The target is a lysozyme from Bacteroidales, or possibly one domain of it. The site lies across two of its helices and extends to the loop at its C-terminus and a hydrophobic stretch near its N-terminus.

Target sequence: MRLKSIWFTVLCATFFFPGMPSRAGNPVKESPDRFTLAVECVKRFEGWHGEKKHWPYVGWGHKVLPGERFTNSISKAQGDSILREDLRKLCRMFSYLGRDSLLAAVLSYNVGPYRLKGYGKRPKSRLLKKLESGDRNIYKEYVSFRCYKGKVVPSIERRRKVEFMLLFEE

The starting design, a 70-residue minibinder with two helices: MEEDKDEKYEYELREQLRQALQRQIFDLLKKFSSLSPEEKPKFDKLYWKDIDRAFKLFKELRKKRKKKRQ

Predicted complex (target, then binder):
């Protein structure tokens, strides 16, 4: 049982393209902080919105707000700055969740914060209720944010799984 | 006595494996941006199969800790 789990980890390390770090990896390599993990995760799943067809989205999925002058022709450095500020704003909104603030922020970047908080007749999500009560068994609730137009979308579900594995702290 | 040592050892091992899995997933996310347009679809197919397996492992690495709290 434990040997199969260890072999799965080794197979993951060897499955990818030539040039992946060896088993020793990068022993002097610093682990990225959690905010950097979140930024890179969002970039992977949003992709670059650099074409006119992506409008009103620019950068890595930023929806241009009234009064903003961003375009699809912004630089990668500008897009990175926009994404980081968006995530910081969401982290501040959920700062009362402590260690869970970043996970809530990353989800909210994709689905909107009011899908978690509720508004009008939409109730607060089960996920946010559990996070506020300190319940650590939240993977079902987190992964449940996987639908588009009422249907389960496998790529969105996989996005939730990756976000959870990278950012959830026990 | 030895049960307490075994429990600590198992917890530490599971945490090391979980952290290694997390680093692997992060490295894969970073690698994606270096792929050609032809490579990305092939990588996505292989990558997603591994993510489903990784998530199953992630849940198994947490499972004993939950039961221990009861």
């Amino acid at each position: 049982m434990r040997l199969k789990s260890i072999w799965f980890t080794v197979l993951c390390a060897t499955f990818f393209f030539p040039g992946m770090p060896s088993r020793a990896g990068n022993p002097v390599k610093e682990s990225p902080d959690r905010f950097t993990l979140a930024v890179e995760c969002v970039k992977r799943f949003e992709g670059w919105h650099g074409e006119k067809k992506h409008w009103p989205y620019v950068g890595w999925g930023h929806k241009v707000l009234p009064g903003e002058r961003f375009t699809n022709s912004i630089s990668k450095a500008q897009g990175d700055s926009i994404l980081r500020e968006d995530l910081r704003k969401l982290c501040r909104m959920f700062s009362y969740l402590g260690r869970d603030s970043l996970l809530a922020a990353v989800l909210s970047y994709n689905v909107g914060p009011y899908r978690l908080k509720g508004y009008g007749k939409r109730p607060k999500s089960r996920l946010l209720k559990k996070l506020e009560s300190g319940d650590r068994n939240i993977y079902k609730e987190y992964v449940s944010f996987r639908c588009y137009k009422g249907k389960v979308v496998p790529s969105i579900e996989r996005r939730r799984k990756v976000e959870f594995m990278l950012l959830f702290e026990e | 006595m030895e049960e307490d040592k075994d429990e600590k050892y198992e917890y530490e091992l599971r945490e090391q494996l979980r952290q290694a899995l997390q680093r692997q997933i992060f490295d894969l996310l970073k690698k994606f941006s270096s792929l050609s347009p032809e490579e990305k679809p092939k990588f996505d197919k292989l990558y997603w199969k591994d993510i489903d397996r990784a998530f199953k492992l992630f849940k198994e690495l947490r499972k004993k800790r939950k039961k221990k709290r009861q």

Every structure and binding effect described here was computed, not measured. Each variant was made from the best design so far, called the reference, and compared with it. Substitutions always refer to the binder.

## Variant 1: Y9M+R53I+L57S

Y9 and R53 had no lasting target contacts, and L57, on helix 2, only grazed the target's T9. The variant was a poorer predicted binder and could not be placed reliably. So few original contacts offered little explanation.

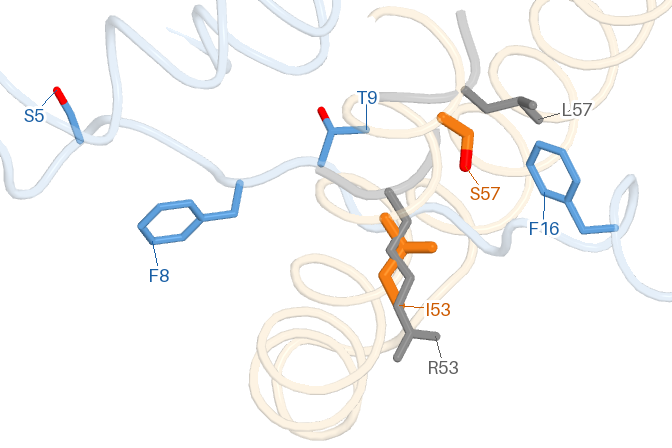
L57S and R53I near target S5, F8, T9 and F16, with old side chains in gray, new ones in orange and target residues in blue. Here and below, any dashes link polar atoms that lie close in one sampled model; a bond that most other predictions lack is treated as absent in the text.

## Variant 2: F43M+R53W

Neither of these helix 2 residues touched the target consistently. Predicted affinity fell, and the binder's position became uncertain, for reasons the contacts did not reveal.

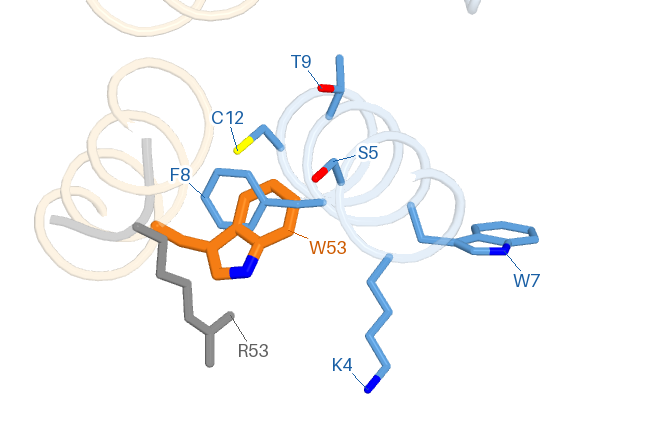
R53W, with the variant laid onto the earlier pose, near target W7, F8, T9 and C12.

## Variant 3: E10Y+Q22A+F58V

E10 was free of the target. Q22 hydrogen-bonded to the backbone of target M165 and L166, and F58 rested against target F164 and M165. The variant was predicted to bind worse, with no dependable pose. Alanine cannot make those side-chain hydrogen bonds and valine covers less than phenylalanine, so either loss may have mattered.

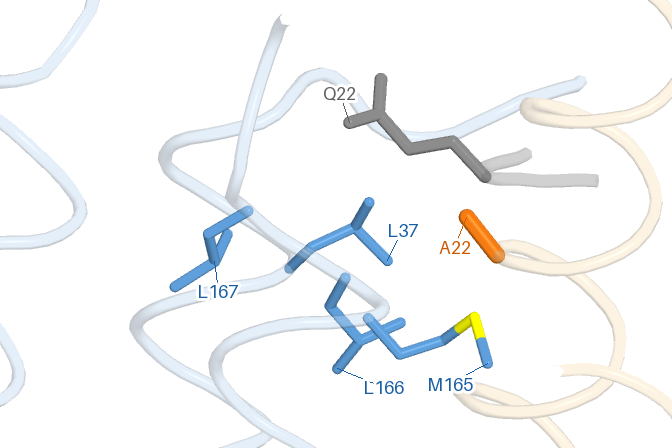
Q22A near target L37, M165, L166 and L167.

## Variant 4: L35I

L35 sat in the loop between the binder's helices, without a steady partner. Predicted affinity was about unchanged, and the reference stayed. The pose moved, but isoleucine also remained clear of the target, as might be expected of a conservative swap outside the interface.

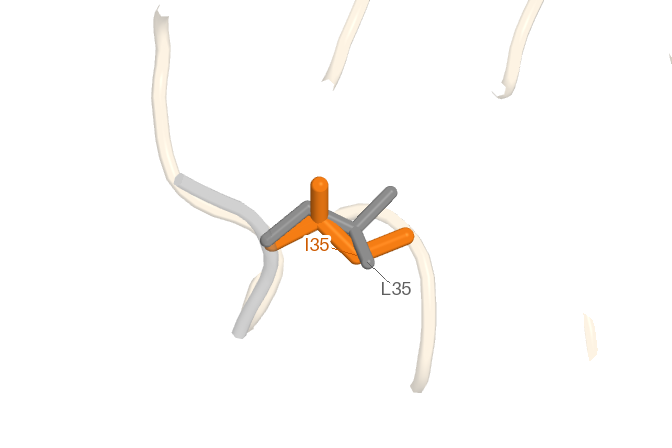
L35I, with the old binder laid onto the new pose and no target residue close enough to draw.

## Variant 5: A54L+F55A

On helix 2, A54 touched target M165, while F55 lay against target Y139, K161 and M165. The modelled interface deteriorated, leaving no trustworthy pose. Leucine may have crowded M165, or removing the ring may have left a hollow.

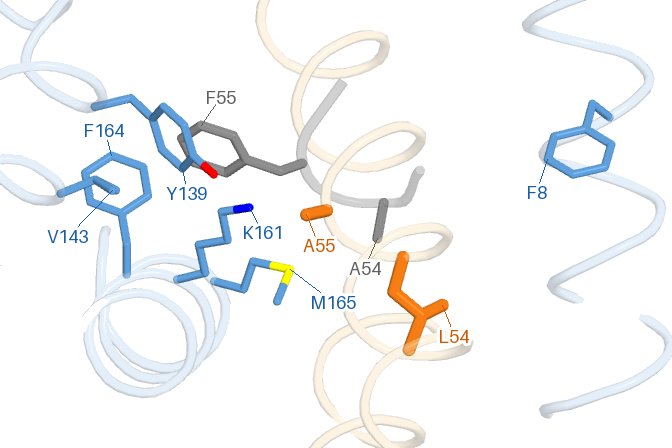
F55A and A54L near target Y139, K161, F164 and M165.

## Variant 6: L17Y+R53Q

L17, on helix 1, brushed the target's I6, and R53 had no regular contact. The pair was predicted to weaken binding, and the placement was again unreliable. Every variant replacing R53 had lost ground, but always with other substitutions present.

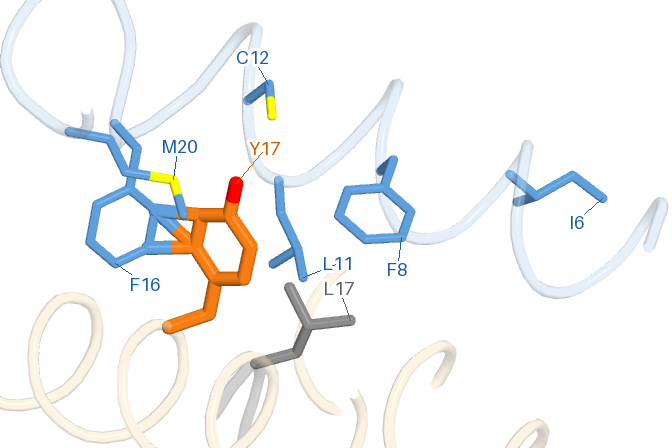
L17Y near target I6, F8, L11, C12 and F16.

## Variant 7: F26V+D44W+W48N

F26 covered target P32, L37 and E40. The binder's D44 formed a salt bridge with the target's R44, and W48 leaned on target F45 and R158. Predicted affinity dropped, and no convincing pose emerged. Giving up two aromatic rings and a charge pair probably removed too much, though their shares could not be separated.

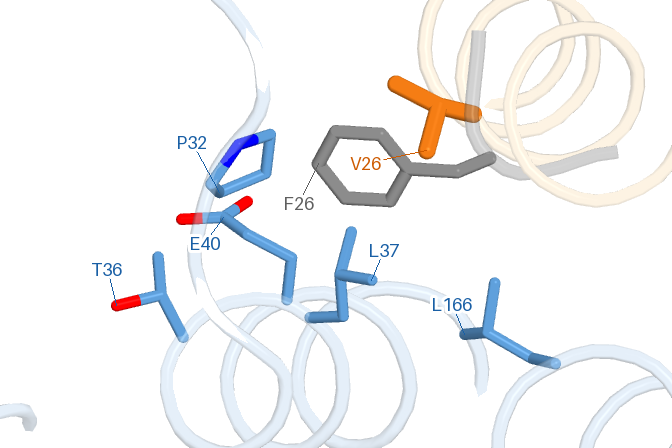
F26V near target P32, T36, L37 and E40.

## Variant 8: Y11K+F26Y

Both positions were on helix 1, Y11 without a steady contact and F26 against target P32, L37 and E40. This was a better predicted binder and became the reference.

Y26 kept the same partners, and K11 stayed off the target. In a shifted pose, binder Q24 and Y47 reached target F17 and R44 respectively, while the salt bridge from binder D52 to target K161 disappeared. Tyrosine keeps the ring and adds a hydroxyl, which may suit this partly polar patch, but neither substitution was tested alone.

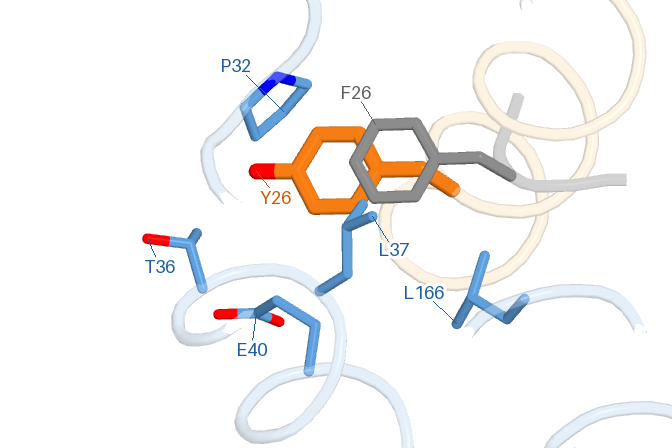
F26Y near target P32, T36, L37 and E40.

## Variant 9: Q22R+Y47Q

Q22 now touched target L37 and L166 and hydrogen-bonded to the latter's backbone. Y47 lay against target R44. The modelled interface improved, and both substitutions were carried forward.

R22 hydrogen-bonded to the backbone of target M165, L166 and F168 and formed a salt bridge with E169. Q47 hydrogen-bonded to target R44. Arginine plausibly suits the end of this target helix, where backbone carbonyls lie exposed beside an acidic tail, although either substitution could have supplied the gain.

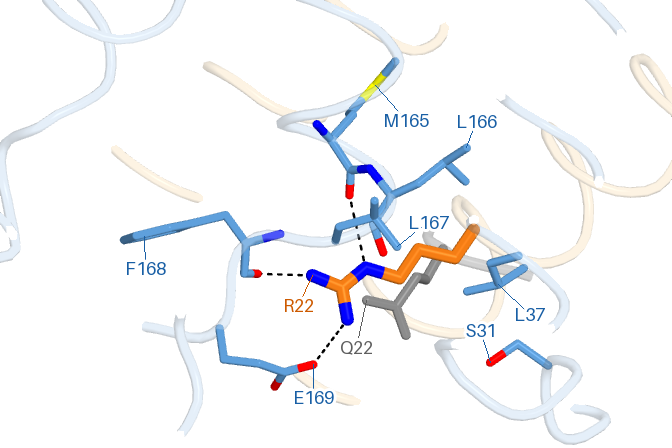
Q22R near target M165, L166, F168 and E169.

## Variant 10: D44E

The binder's D44 was still salt-bridged to the target's R44. Lengthening it by one carbon was predicted to strengthen binding, making this the reference. Yet E44 only skimmed that arginine, while binder S33 gained a hydrogen bond to target E40. The benefit may have been indirect, since the local contacts did not explain it.

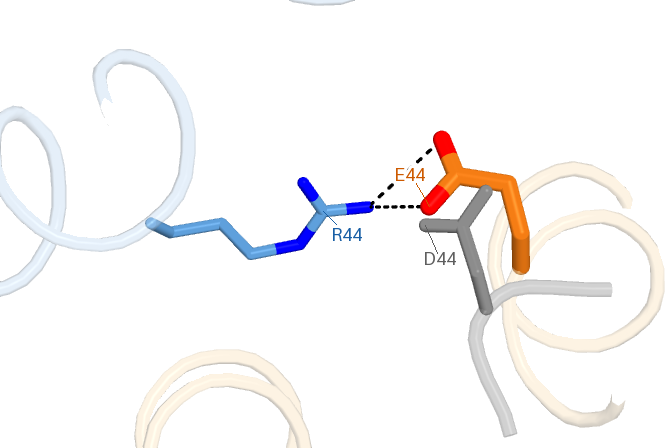
Binder D44E beside target R44.

## Variant 11: R18Q+F32Y

On helix 1, R18 had no stable partner and F32 rested on target R44. Predicted affinity fell sharply. Q18 found no partner either, and Y32 kept the arginine contact. The hydrogen bond from binder S33 to target E40 was lost, which seemed too little to explain so large a drop.

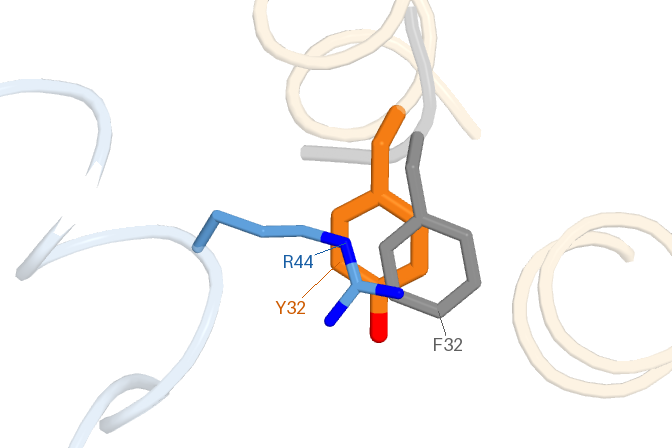
F32Y beside target R44.

## Variant 12: I25L+F32Y+R62Y

I25 lay against target M165 and L166, and F32 against target R44. R62, late in helix 2, touched target F164 and formed a salt bridge with E170. The combination was predicted to bind worse.

L25 and Y32 kept their partners, but Y62 met only target F168. As the pose shifted, binder K30 and S33 let go of target E40. Losing these contacts and the salt bridge may have outweighed the new hydrophobic packing.

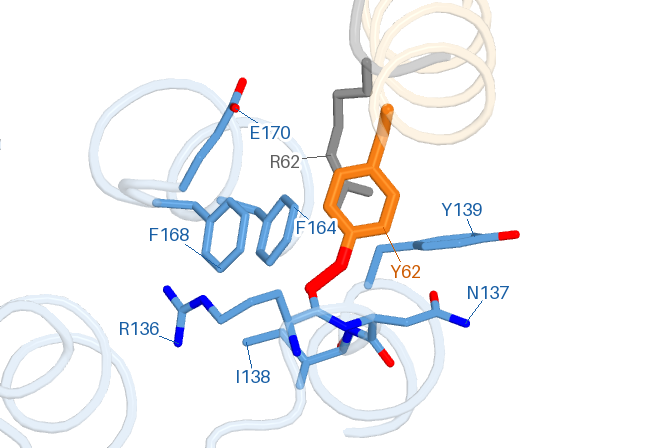
R62Y near target Y139, F164, F168 and E170.

## Variant 13: I25L+R62Y

Here I25, beside target M165 and L166, and R62, beside target F164 and E170, were replaced while F32 stayed. The result was a much poorer predicted binder.

L25 held its contacts, and Y62 merely rested on target E170 in an altered pose. Tyrosine had again cost a salt bridge without gaining a hydrogen bond, a possible reason for the loss. Comparison with variant 12 suggested that F32Y softened the damage in this setting.

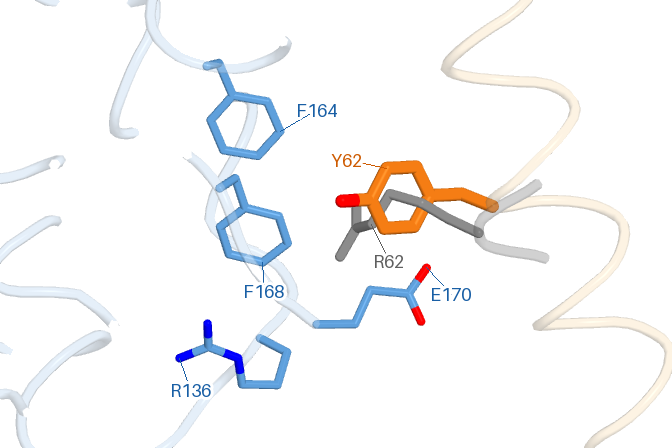
R62Y near target R136, F164, F168 and E170.

## Variant 14: R18Q+F32Y+R62Y

R18 was unengaged, F32 touched target R44, and R62 contacted target F164 and E170. Predicted affinity rose, and all three substitutions entered the reference.

The pose shifted, and Y62 settled against target Y139, F164 and F168, hydrogen-bonding to the backbone of I138 and Y139. Binder R14 took over the salt bridge to target E170, Q18 grazed target F168, and Y32 stayed on target R44. Only R62Y separated this design from variant 11, so it made the difference in this background. Given variants 12 and 13, tyrosine apparently helped only when the rest of the binder let it seat this way.

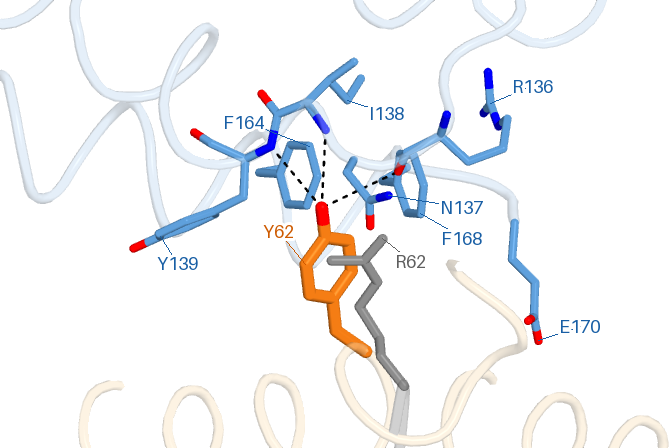
R62Y near target I138, Y139, F164 and F168.

## Variant 15: Y62V

Y62 sat among target Y139, F164 and F168, with hydrogen bonds to the nearby backbone. With valine there, the modelled interface deteriorated badly. The pose moved, and V62 made only glancing contact with target F168 and E170. Valine has neither the reach nor the hydroxyl, so this single substitution supported tyrosine's role as an anchor.

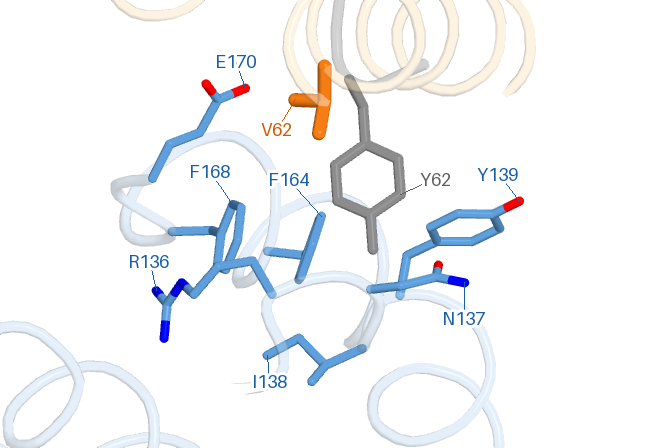
Y62V near target I138, Y139, F164, F168 and E170.

## Variant 16: Y32F+D50L+L57K

Y32 lay on target R44, D50 brushed target F17 and P18, and L57 brushed F17. Predicted binding held roughly level, and the reference was retained. F32 kept the arginine contact in a shifted pose, while L50 and K57 had no steady partners. The hydroxyl and these light contacts seemed dispensable here, unless opposing effects cancelled.

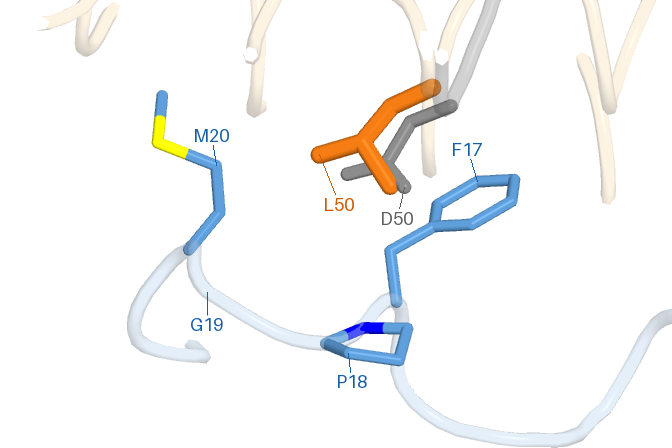
D50L near target F17, P18, G19 and M20.

## Variant 17: L17T+L29F+K67M

On helix 1, L17 touched target V10, and L29 touched target C41 and R44. K67, near the binder's end, had no partner. The variant was predicted to bind better and became the reference.

F29 kept leucine's contacts and also reached target L166, while T17 and M67 stayed off the target. Binder Q18 gained hydrogen bonds to the backbone of target M165 and F168. The larger ring may have filled the space between the target's helices more fully, though it was not tested alone.

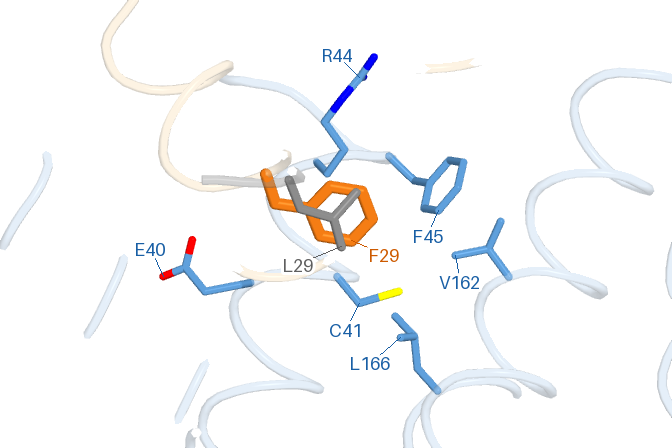
L29F near target C41, R44, V162 and L166.

## Variant 18: R14I+F29I+F43K

R14 formed a salt bridge with target E170, F29 spanned target C41, R44 and L166, and F43 had no steady contact. Predicted affinity fell steeply.

In the shifted pose, I14 touched target I6, I29 met target R44 and V162, and K43 remained unengaged. Binder Q18 also lost its hydrogen bonds to the target backbone. The missing charge pair and the smaller side chain at 29 were both plausible causes.

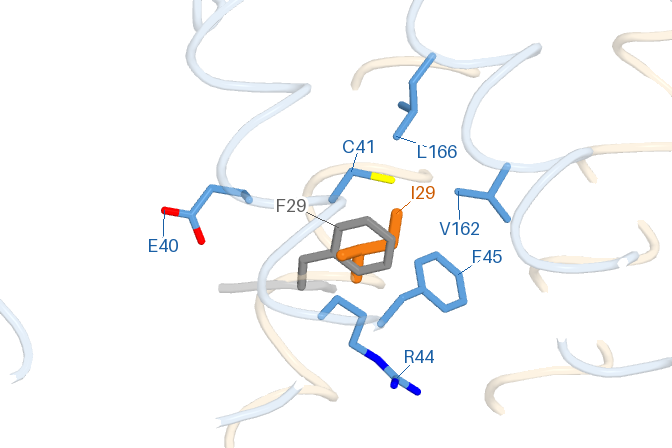
F29I near target C41, R44, V162 and L166.

## Variant 19: Q24K+W48L

Q24, on helix 1, rested against target F17, and W48, on helix 2, against target F45 and R158. The pair was predicted to weaken binding greatly.

K24 still touched F17, but L48 reached only R158, and binder Y62 lost its hydrogen bond to the backbone of target Y139. Leucine probably could not replace tryptophan's broad ring against F45, although the added lysine may also have contributed.

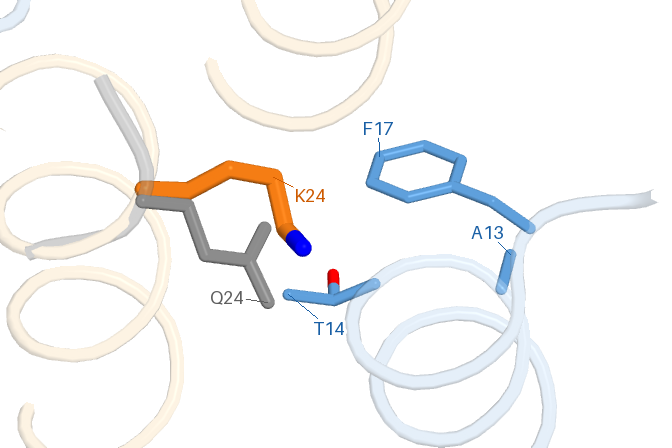
Q24K near target A13, T14 and F17.

## What this target wants

The best design overall was variant 17, a far better predicted binder than the start, with a confidently modelled interface.

Final sequence: MEEDKDEKYEKELREQTQQALRRQIYDLFKKYSSLSPEEKPKFEKLQWKDIDRAFKLFKELYKKRKMKRQ

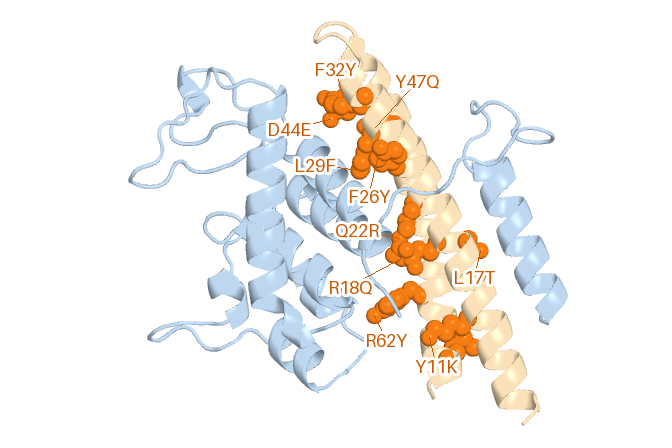
The final complex, with the target in pale blue, the binder in pale orange and side chains that differ from the start as orange spheres.

The predictions favored large aromatic side chains across the core. On binder helix 1, Y26 covered target P32, T36, L37 and E40, and F29 lay between target C41 and L166. On helix 2, W48 met target F45 and R158, while F55 and F58 joined the small A54 around target M165. The clearest evidence was for Y62, which combined ring packing with hydrogen bonds to the backbone of target I138 and Y139, provided the pose allowed it. Most other positions were judged only in combination.

Around that core, the favored designs carried hydrogen-bond donors at binder positions 18 and 22 for the target's backbone between M165 and F168. Binder R14 and R22 paired with target E170 and E169. The target's R44 was met by an aromatic ring at binder position 32, glutamine at 47 and glutamate at 44, which formed a salt bridge in the final model.

The predictions argued against shrinking the core aromatics or giving up a charge pair with nothing in return. They also cautioned against judging a substitution in one background only, since the same tyrosine appeared in both poorer and better predicted binders.